A histidine gives this target site its character: it sits on a helix among mostly greasy neighbors, and it can both stack against a side chain and share a hydrogen bond. The target is a peptidoglycan-binding domain-containing protein from Bacillota, a family named for its association with the bacterial cell wall. The binder is a small helical protein of 89 residues.

Target sequence: MLLQFGDRGDNVRYLQYGLHILCCSPNGFDGEFGNGTLTAVKKFQSKYGLVSDGIVGDTTWNTLKNEIATIQAQLNKKGCNVGTVDGIAGPA

Starting binder sequence: SKELINRFIAAFNKMPPELKAYVAMILFNAAKVYEDAESEEASDEAANKLISIVEKAKSLEEIAKEYDKFSDDEKKQLGKFFLEVLDSQ

A model of the two together, with the target as the first chain:
């Protein structure tokens, strides 16, 4: 996976939703990797002890998905039924 | 309060599945992130605002926009409130 400034598409939109859930708001969910998403990625990377370069490679992407999947699993265990434990947030 | 918990559950259960999942994840993460905070008491004011957002929201973007208006302290309180909701089930 490689997502960076200037990219667009569904994977950018999924990134934006996941970042928001993890308290790193990208200031929108338009599927466009702009300044808001760049800032949010850097904040996420710093928070999780990653290189804070604002580039979403495999390490950053998998870290995000693992955190979301953990939340999904814990909520499902508590009976909230938040769907498949796949680490992906937002409209399917 | 028990009244607010019941109001939240009613509003939450009316949401489409994708909105329910999103709201649950945001609030659970808030509870997880702020779990060690000592000023942890749930606020009726914050809970009332959250319930109103959940009752009116039609999209993930609407929820996210309104949720971002809460301060960090309010998000801590909402996380604690959501744990009370989960424990009431």
């Amino acid at each position: 996976m490689l997502l960076q400034f200037g990219d667009r598409g569904d994977n950018v939109r999924y990134l934006q939703y996941g970042l928001h859930i993890l308290c790193c708001s990208p200031n929108g969910f338009d599927g466009e990797f702009g300044n808001g998403t760049l800032t949010a990625v850097k904040k996420f990377q710093s928070k999780y002890g990653l290189v804070s370069d604002g580039i979403v490679g495999d390490t950053t992407w998998n870290t995000l998905k693992n955190e979301i999947a953990t939340i999904q699993a814990q909520l499902n265990k508590k009976g909230c039924n938040v769907g498949t434990v796949d680490g992906i947030a937002g409209p399917a | 309060s028990k009244e607010l918990i019941n109001r939240f559950i009613a509003a939450f259960n009316k949401m489409p599945p994708e909105l329910k999942a999103y709201v649950a994840m945001i609030l659970f993460n808030a509870a997880k992130v702020y779990e060690d905070a000592e000023s942890e008491e749930a606020s009726d004011e914050a809970a009332n605002k959250l319930i109103s957002i959940v009752e009116k929201a039609k999209s993930l973007e609407e929820i996210a926009k309104e949720y971002d208006k809460f301060s960090d302290d309010e998000k801590k309180q909402l996380g604690k409130f959501f744990l009370e909701v989960l424990d009431s089930q």

The histidine is the target's H20. In the starting design it met the binder's Y22 and A64 and shared a hydrogen bond with the binder's D68. Nearby, the target's I21, I71 and L75 formed a greasy strip beneath the binder's helix 2, where M25 and F28 lay. The target's E67 offered a negative charge to the binder's K32. On the other side, the target's Y17, F29 and P91 faced helix 4 of the binder. Structures and outcomes here are all model predictions, so experiments might show something different.

## Trial 1: E18D

E18D, on helix 2 of the binder, scored above the starting design and became the incumbent. E18 had no steady contact with the target. D18, one carbon shorter with the same charge, came only lightly against the target's P91. So faint a touch does not really explain the predicted gain.

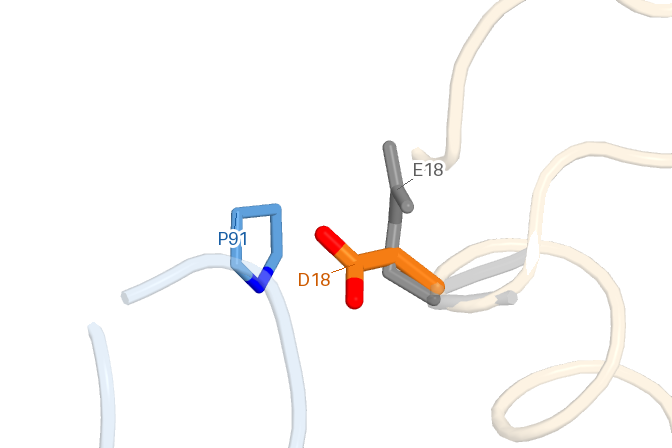
E18D on the binder, with the old side chain in gray, the new one in orange and the target's P91 in blue. Here and below, any dashes link polar atoms that lie close in one sampled model; the text counts only contacts that most of the models share.

## Trial 2: L86Y

The next candidate carried L86Y on helix 5, and it ranked far lower than the incumbent, which stayed in place. L86 had only grazed the target's L75, K78 and C80. Y86 did more on paper: it lay against L75 and K78, and its side chain hydrogen-bonded to the backbone of Q74. The added contacts give no reason for the large predicted loss.

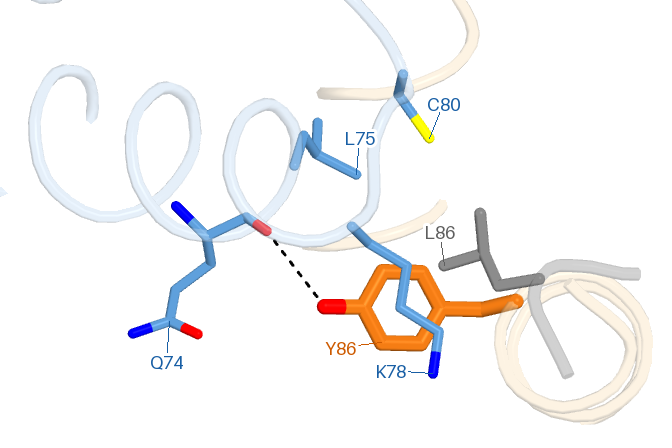
L86Y beside the target's Q74, L75, K78 and C80.

## Trial 3: L60I

With L60I on helix 4, computed binding stayed about level, and the incumbent was kept. L60 had rested on the target's Y17 and P91; I60 covered both and reached G90 too, while the neighboring E61 picked up a hydrogen bond to Y17. Leucine and isoleucine are equally greasy and similar in size, which probably accounts for the small difference.

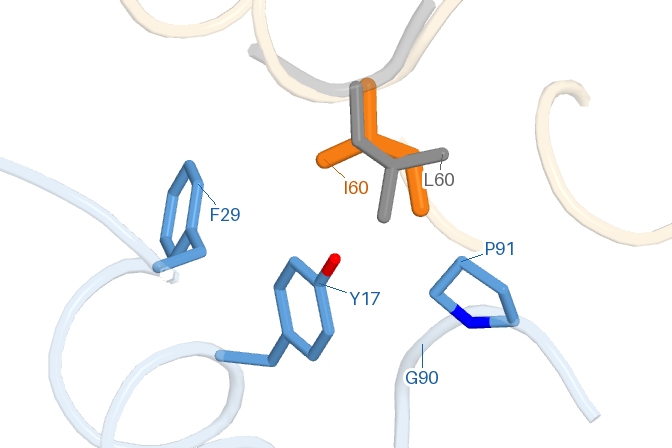
L60I facing the target's Y17, F29, G90 and P91.

## Trial 4: A24L and N29W

Two helix 2 mutations, A24L and N29W, were made together, and the pair was predicted to be very harmful; the incumbent held. A24 had sat on the target's L75, and L24 spread onto C80 and V82 as well. N29 had used its side chain to hydrogen-bond to the backbone of I21; W29 bonded to the backbone of L22 instead, and lay against I21, L22, C23 and I71. Elsewhere, F28 lost its contact with K78 and F82 its contact with L75. Both new side chains are much bulkier, so crowding may be to blame, but the pair cannot show which one mattered.

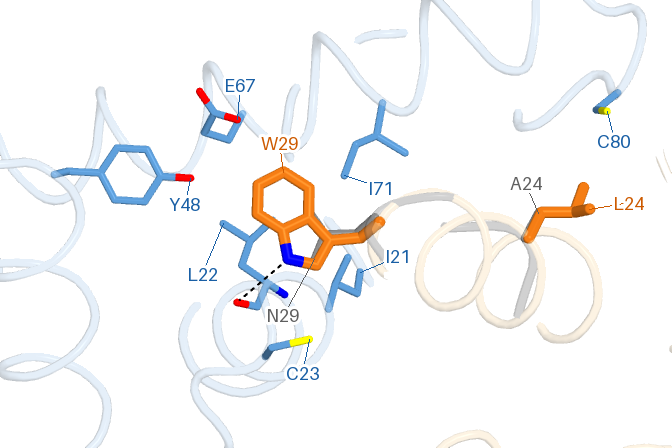
A24L and N29W near the target's I21, L22, C23, Y48, E67, I71 and C80.

## Trial 5: Y22F

Y22F, also on helix 2, was predicted to be harmless, neither better nor worse than the incumbent, which remained. Y22 had touched the target's Y17, H20 and I21 and hydrogen-bonded to H20. F22 cannot make that bond, having no hydroxyl, and it let go of Y17, but it kept H20 and I21 and gained F29. L60 also came to rest on F29. The retained aromatic ring may have made up for the lost bond.

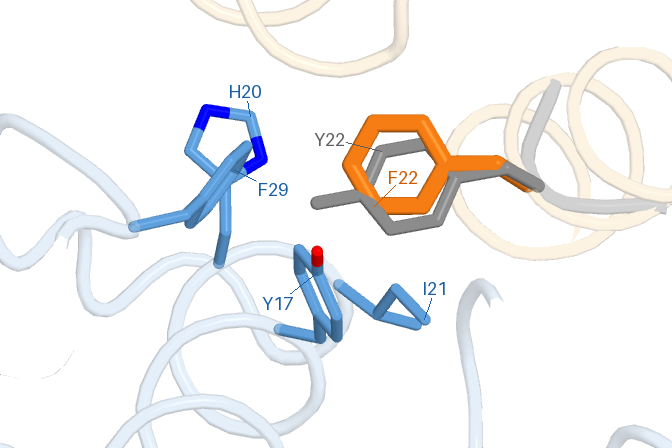
Y22F among the target's Y17, H20, I21 and F29.

## Trial 6: A21F

A21F put a large ring on helix 2 in place of a methyl group, and computed binding went down sharply, leaving the incumbent unchanged. Both A21 and F21 rested on the target's V82, so the list of contacts hardly moved. The likeliest reading is one of size: a spot that accepted alanine may not have had space for phenylalanine.

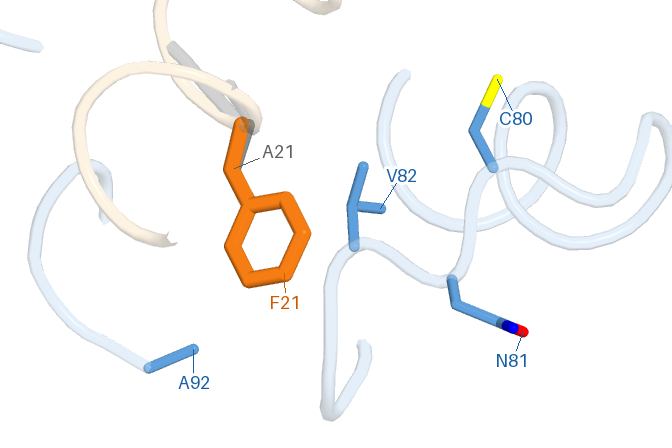
A21F near the target's C80, N81, V82 and A92.

## Trial 7: D68E

On helix 4, D68E ranked far below the incumbent, which was not replaced. D68 had hydrogen-bonded to both H20 and S25 of the target. E68 kept the bond to H20 and lay against that residue, but lost S25; E61 meanwhile gained a bond to Y17. The charge was unchanged, so the extra length of glutamate probably made it a poorer fit for holding both partners.

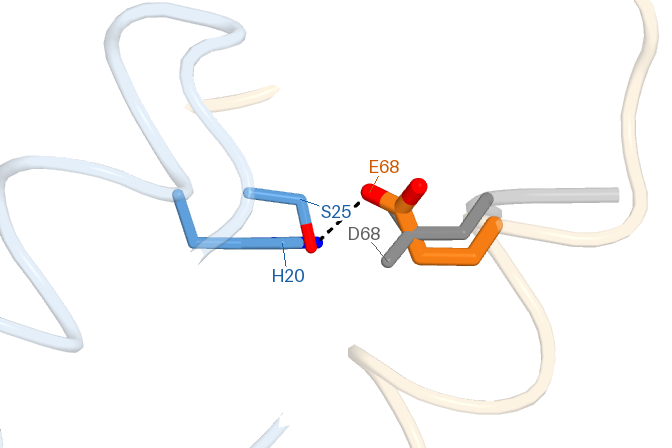
D68E beside the target's H20 and S25.

## Trial 8: K32L

K32L removed a positive charge from helix 2, yet the candidate scored about even with the incumbent, which was retained. K32 had formed a salt bridge with the target's E67. L32 could not, and only brushed I71. The prediction therefore put little value on this charge pair, perhaps because the greasy leucine offset part of its loss.

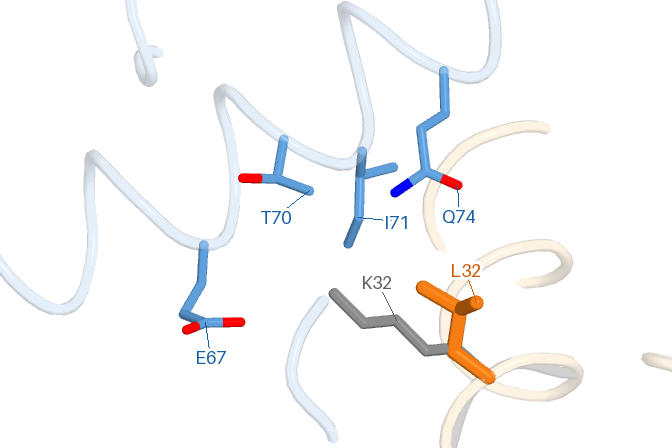
K32L near the target's E67, T70, I71 and Q74.

## Trial 9: Y22H and I26M

Y22H and I26M, both on helix 2, were predicted to improve binding together, and this candidate became the new incumbent. H22 kept everything Y22 had: contact with the target's Y17, H20 and I21, and the hydrogen bond to H20. M26 was looser than I26, lightly meeting H20 and I21 where isoleucine had sat firmly on I21. Around them, D18 settled on P91 and L60 moved from P91 to F29, while A24 loosened from L75. Histidine, both flat and polar, plausibly suits this spot, but the gain belongs to the pair and cannot be divided.

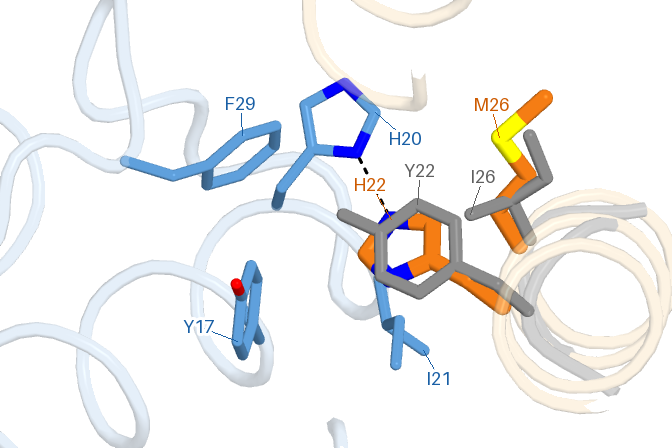
Y22H and I26M with the target's Y17, H20, I21 and F29.

## Trial 10: A24G and Y67L

A24G on helix 2 came with Y67L on helix 4, and computed binding went down by a large margin, so the incumbent stayed. A24 had been in light contact with the target's L75, C80 and V82; G24 kept only a trace of L75. Y67 had lightly met H20, and L67 lost it. N29 also dropped I21, though F12 gained C80 and M26 gained H20 and I21. Both mutations removed contact, and either could have contributed.

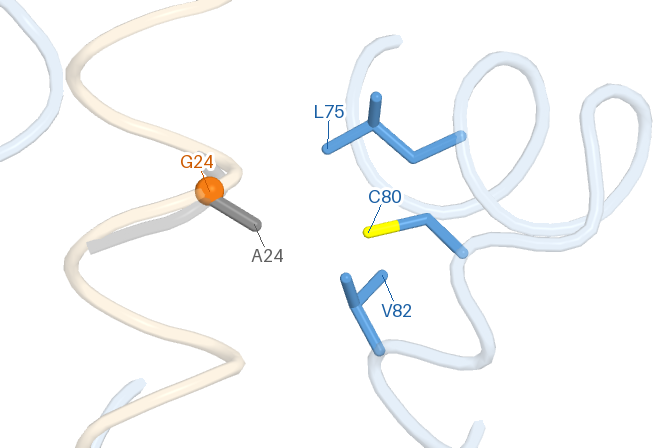
A24G near the target's L75, C80 and V82.

## Trial 11: L60N

L60N returned to helix 4 with a polar side chain, and it was predicted to impair binding; the incumbent held its place. N60 touched the same two target residues as L60, Y17 and F29. What changed was the chemistry: a polar amide probably suits these aromatic neighbors less well than a greasy leucine.

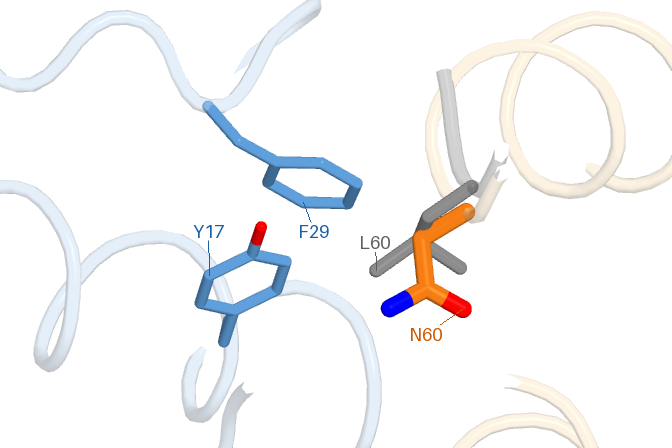
L60N against the target's Y17 and F29.

## Trial 12: M25G

M25G stripped the side chain from a central helix 2 position, and the candidate ranked far lower than the incumbent, which was kept. M25 had filled the space over the target's I21, I71, Q72 and L75. G25 left only faint contact with I21, I71 and L75. A24 closed on L75 and L86 on K78, but these did not make up the predicted loss. Losing so much greasy surface is the likely cause.

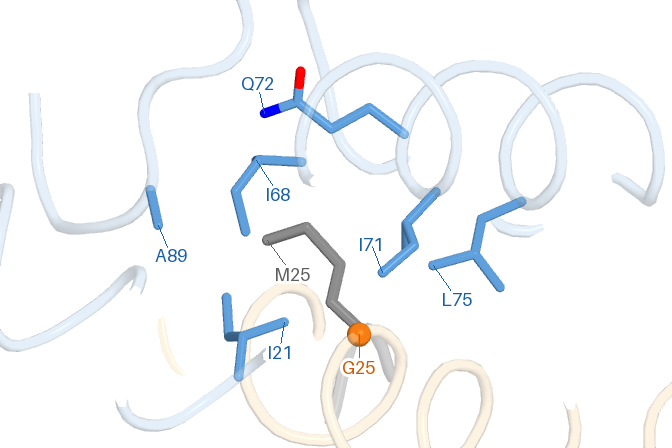
M25G over the target's I21, I68, I71, Q72, L75 and A89.

## Trial 13: Y67I

Y67I, tested alone on helix 4, scored below the incumbent, so nothing was carried forward. The light contact between Y67 and the target's H20 disappeared with isoleucine. M26 gained I21 as N29 lost it. Tyrosine's ring may be worth keeping near H20, though its contact was too slight to be a full explanation.

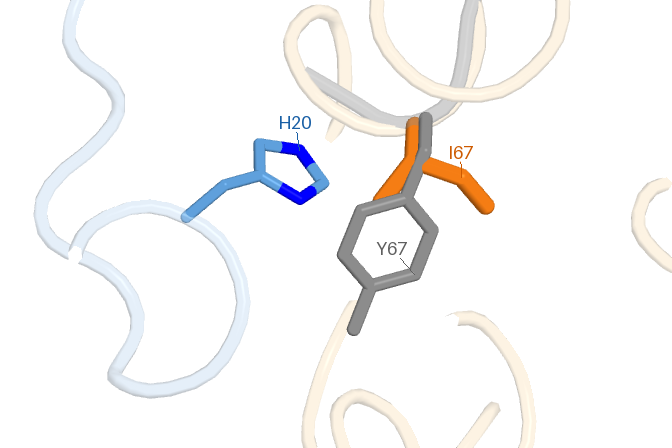
Y67I near the target's H20.

## Trial 14: A24L and N29S

A24L came back on helix 2, now with N29S, and the pair was predicted to be very harmful; the incumbent was not displaced. L24 pressed on the target's C80 and V82. S29 still used its side chain to hydrogen-bond to the backbone of I21, but lost N29's contacts with L22 and I71. F28 also lost K78, while M26 gained H20 and L86 gained K78. Serine's smaller size fits the lost reach, but the added bulk at position 24 could matter just as much.

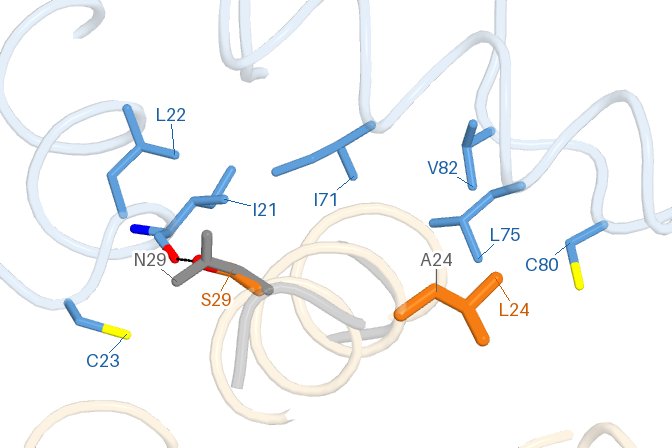
A24L and N29S near the target's I21, L22, C23, I71, L75, C80 and V82.

## Trial 15: M26Q and F28Y

M26Q and F28Y, both on helix 2, together ranked lower than the incumbent, which stayed. Q26 gained hydrogen bonds to H20, including one to its backbone, and lay on I21. Y28 kept all of F28's target contacts: I71, Q74, L75 and K78. F12 gained C80, but N29 lost I21. These contacts do not explain the predicted drop, nor do they say which mutation caused it.

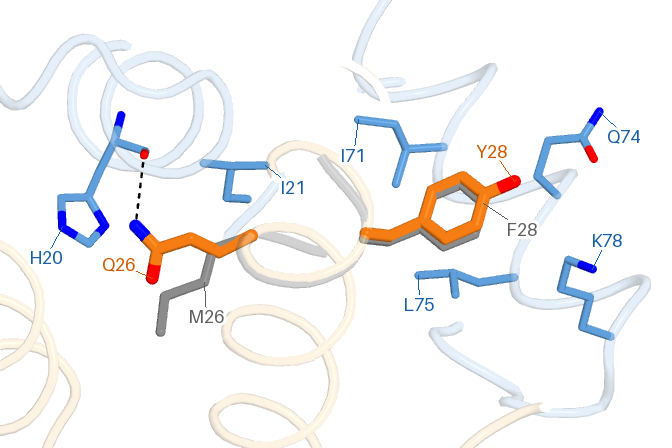
M26Q and F28Y with the target's H20, I21, I71, Q74, L75 and K78.

## Trial 16: F28N and E61Y

F28N on helix 2 and E61Y on helix 4 were predicted to be strongly harmful as a pair, and the incumbent remained. F28 had covered the target's I71, Q74, L75 and K78, and E61 had lain against F29. The model could not place this candidate reliably, so its new contacts cannot be read. Swapping a large greasy ring for a small polar side chain is a plausible part of the trouble, but E61Y may share it.

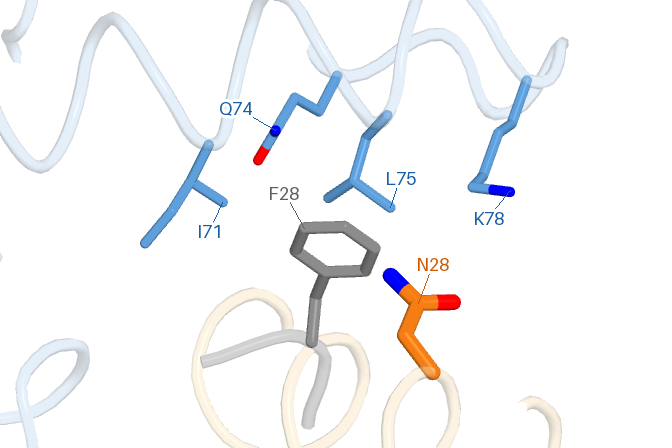
F28N laid onto the earlier design's pose, beside the target's I71, Q74, L75 and K78.

## Trial 17: L60I

L60I was tried again on helix 4, now alongside D18, H22 and M26. This time it scored above the incumbent and took its place. L60 had touched the target's Y17 and F29; I60 held both and added P91, while F12 gained C80. The wider greasy contact may have helped. The same mutation had made no difference in the earlier background, so its value seems to depend on its surroundings.

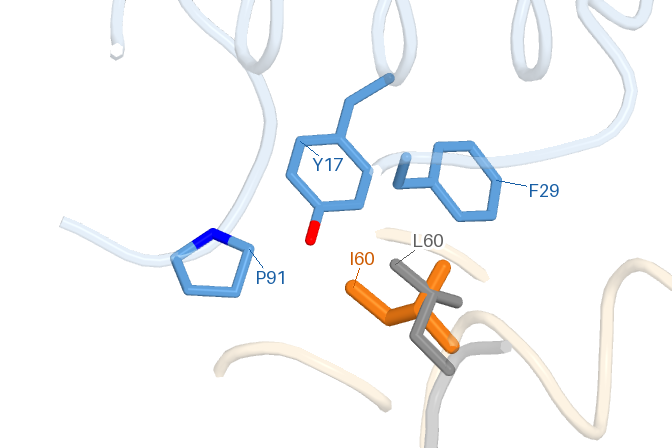
L60I with the target's Y17, F29 and P91.

## Trial 18: Q77I

Q77I on helix 5 left the predicted ranking essentially unchanged, and the incumbent was kept. Neither Q77 nor I77 had a steady contact with the target, which fits the flat result.

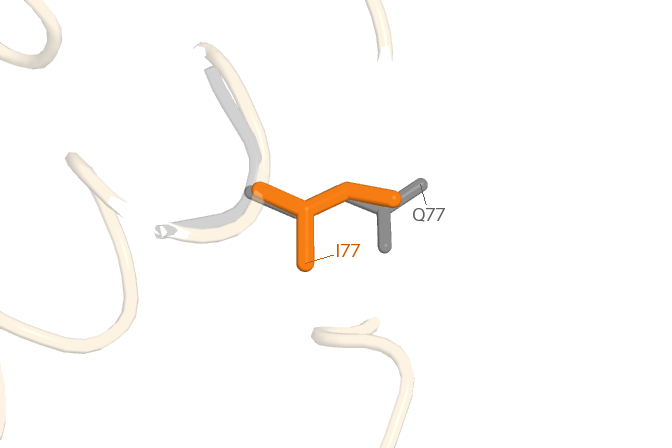
Q77I on helix 5, with no target residue close enough to be drawn.

## The final design

The best design overall was the candidate from trial 17, carrying E18D, Y22H, I26M and L60I. It was predicted to bind far better than the starting design, and its modelled interface was confident.

Final binder sequence: SKELINRFIAAFNKMPPDLKAHVAMMLFNAAKVYEDAESEEASDEAANKLISIVEKAKSIEEIAKEYDKFSDDEKKQLGKFFLEVLDSQ

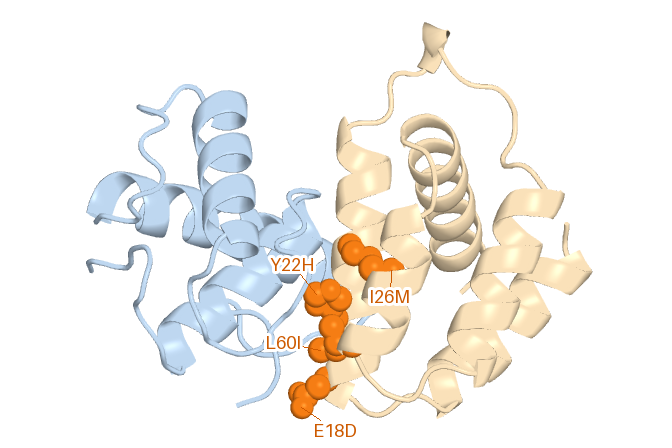
The whole final complex, with the target in pale blue, the binder in pale orange and the side chains that differ from the start as orange spheres.

## What this target wants from a binder

The predictions favor a greasy core on helix 2. M25 should keep a long, greasy side chain over the target's I21, I71 and L75, since glycine there was very costly. F28 covers I71, Q74, L75 and K78, and both departures from it ranked lower, though each came with a second mutation.

Around the target's H20, they favor a flat ring at position 22: tyrosine and phenylalanine came out level, and histidine did well alongside I26M. Aspartate is the better acid at position 68, where it reaches both H20 and S25. Tyrosine is the safer choice at 67.

Facing Y17, F29 and P91, position 60 wants a greasy side chain, leucine or isoleucine, and not asparagine. A short acid at 18 is favored, for reasons the contacts leave open.

Small residues look safest where helix 2 nears V82. Phenylalanine at 21 was clearly disfavored; at 24, leucine and glycine appeared only in losing pairs, so alanine is a cautious choice. The same caution applies to N29, whose replacements were always paired with A24L. The K32 salt bridge to E67 looks optional. Finally, extra contacts alone are a poor guide: L86Y gained a hydrogen bond and still ranked far lower.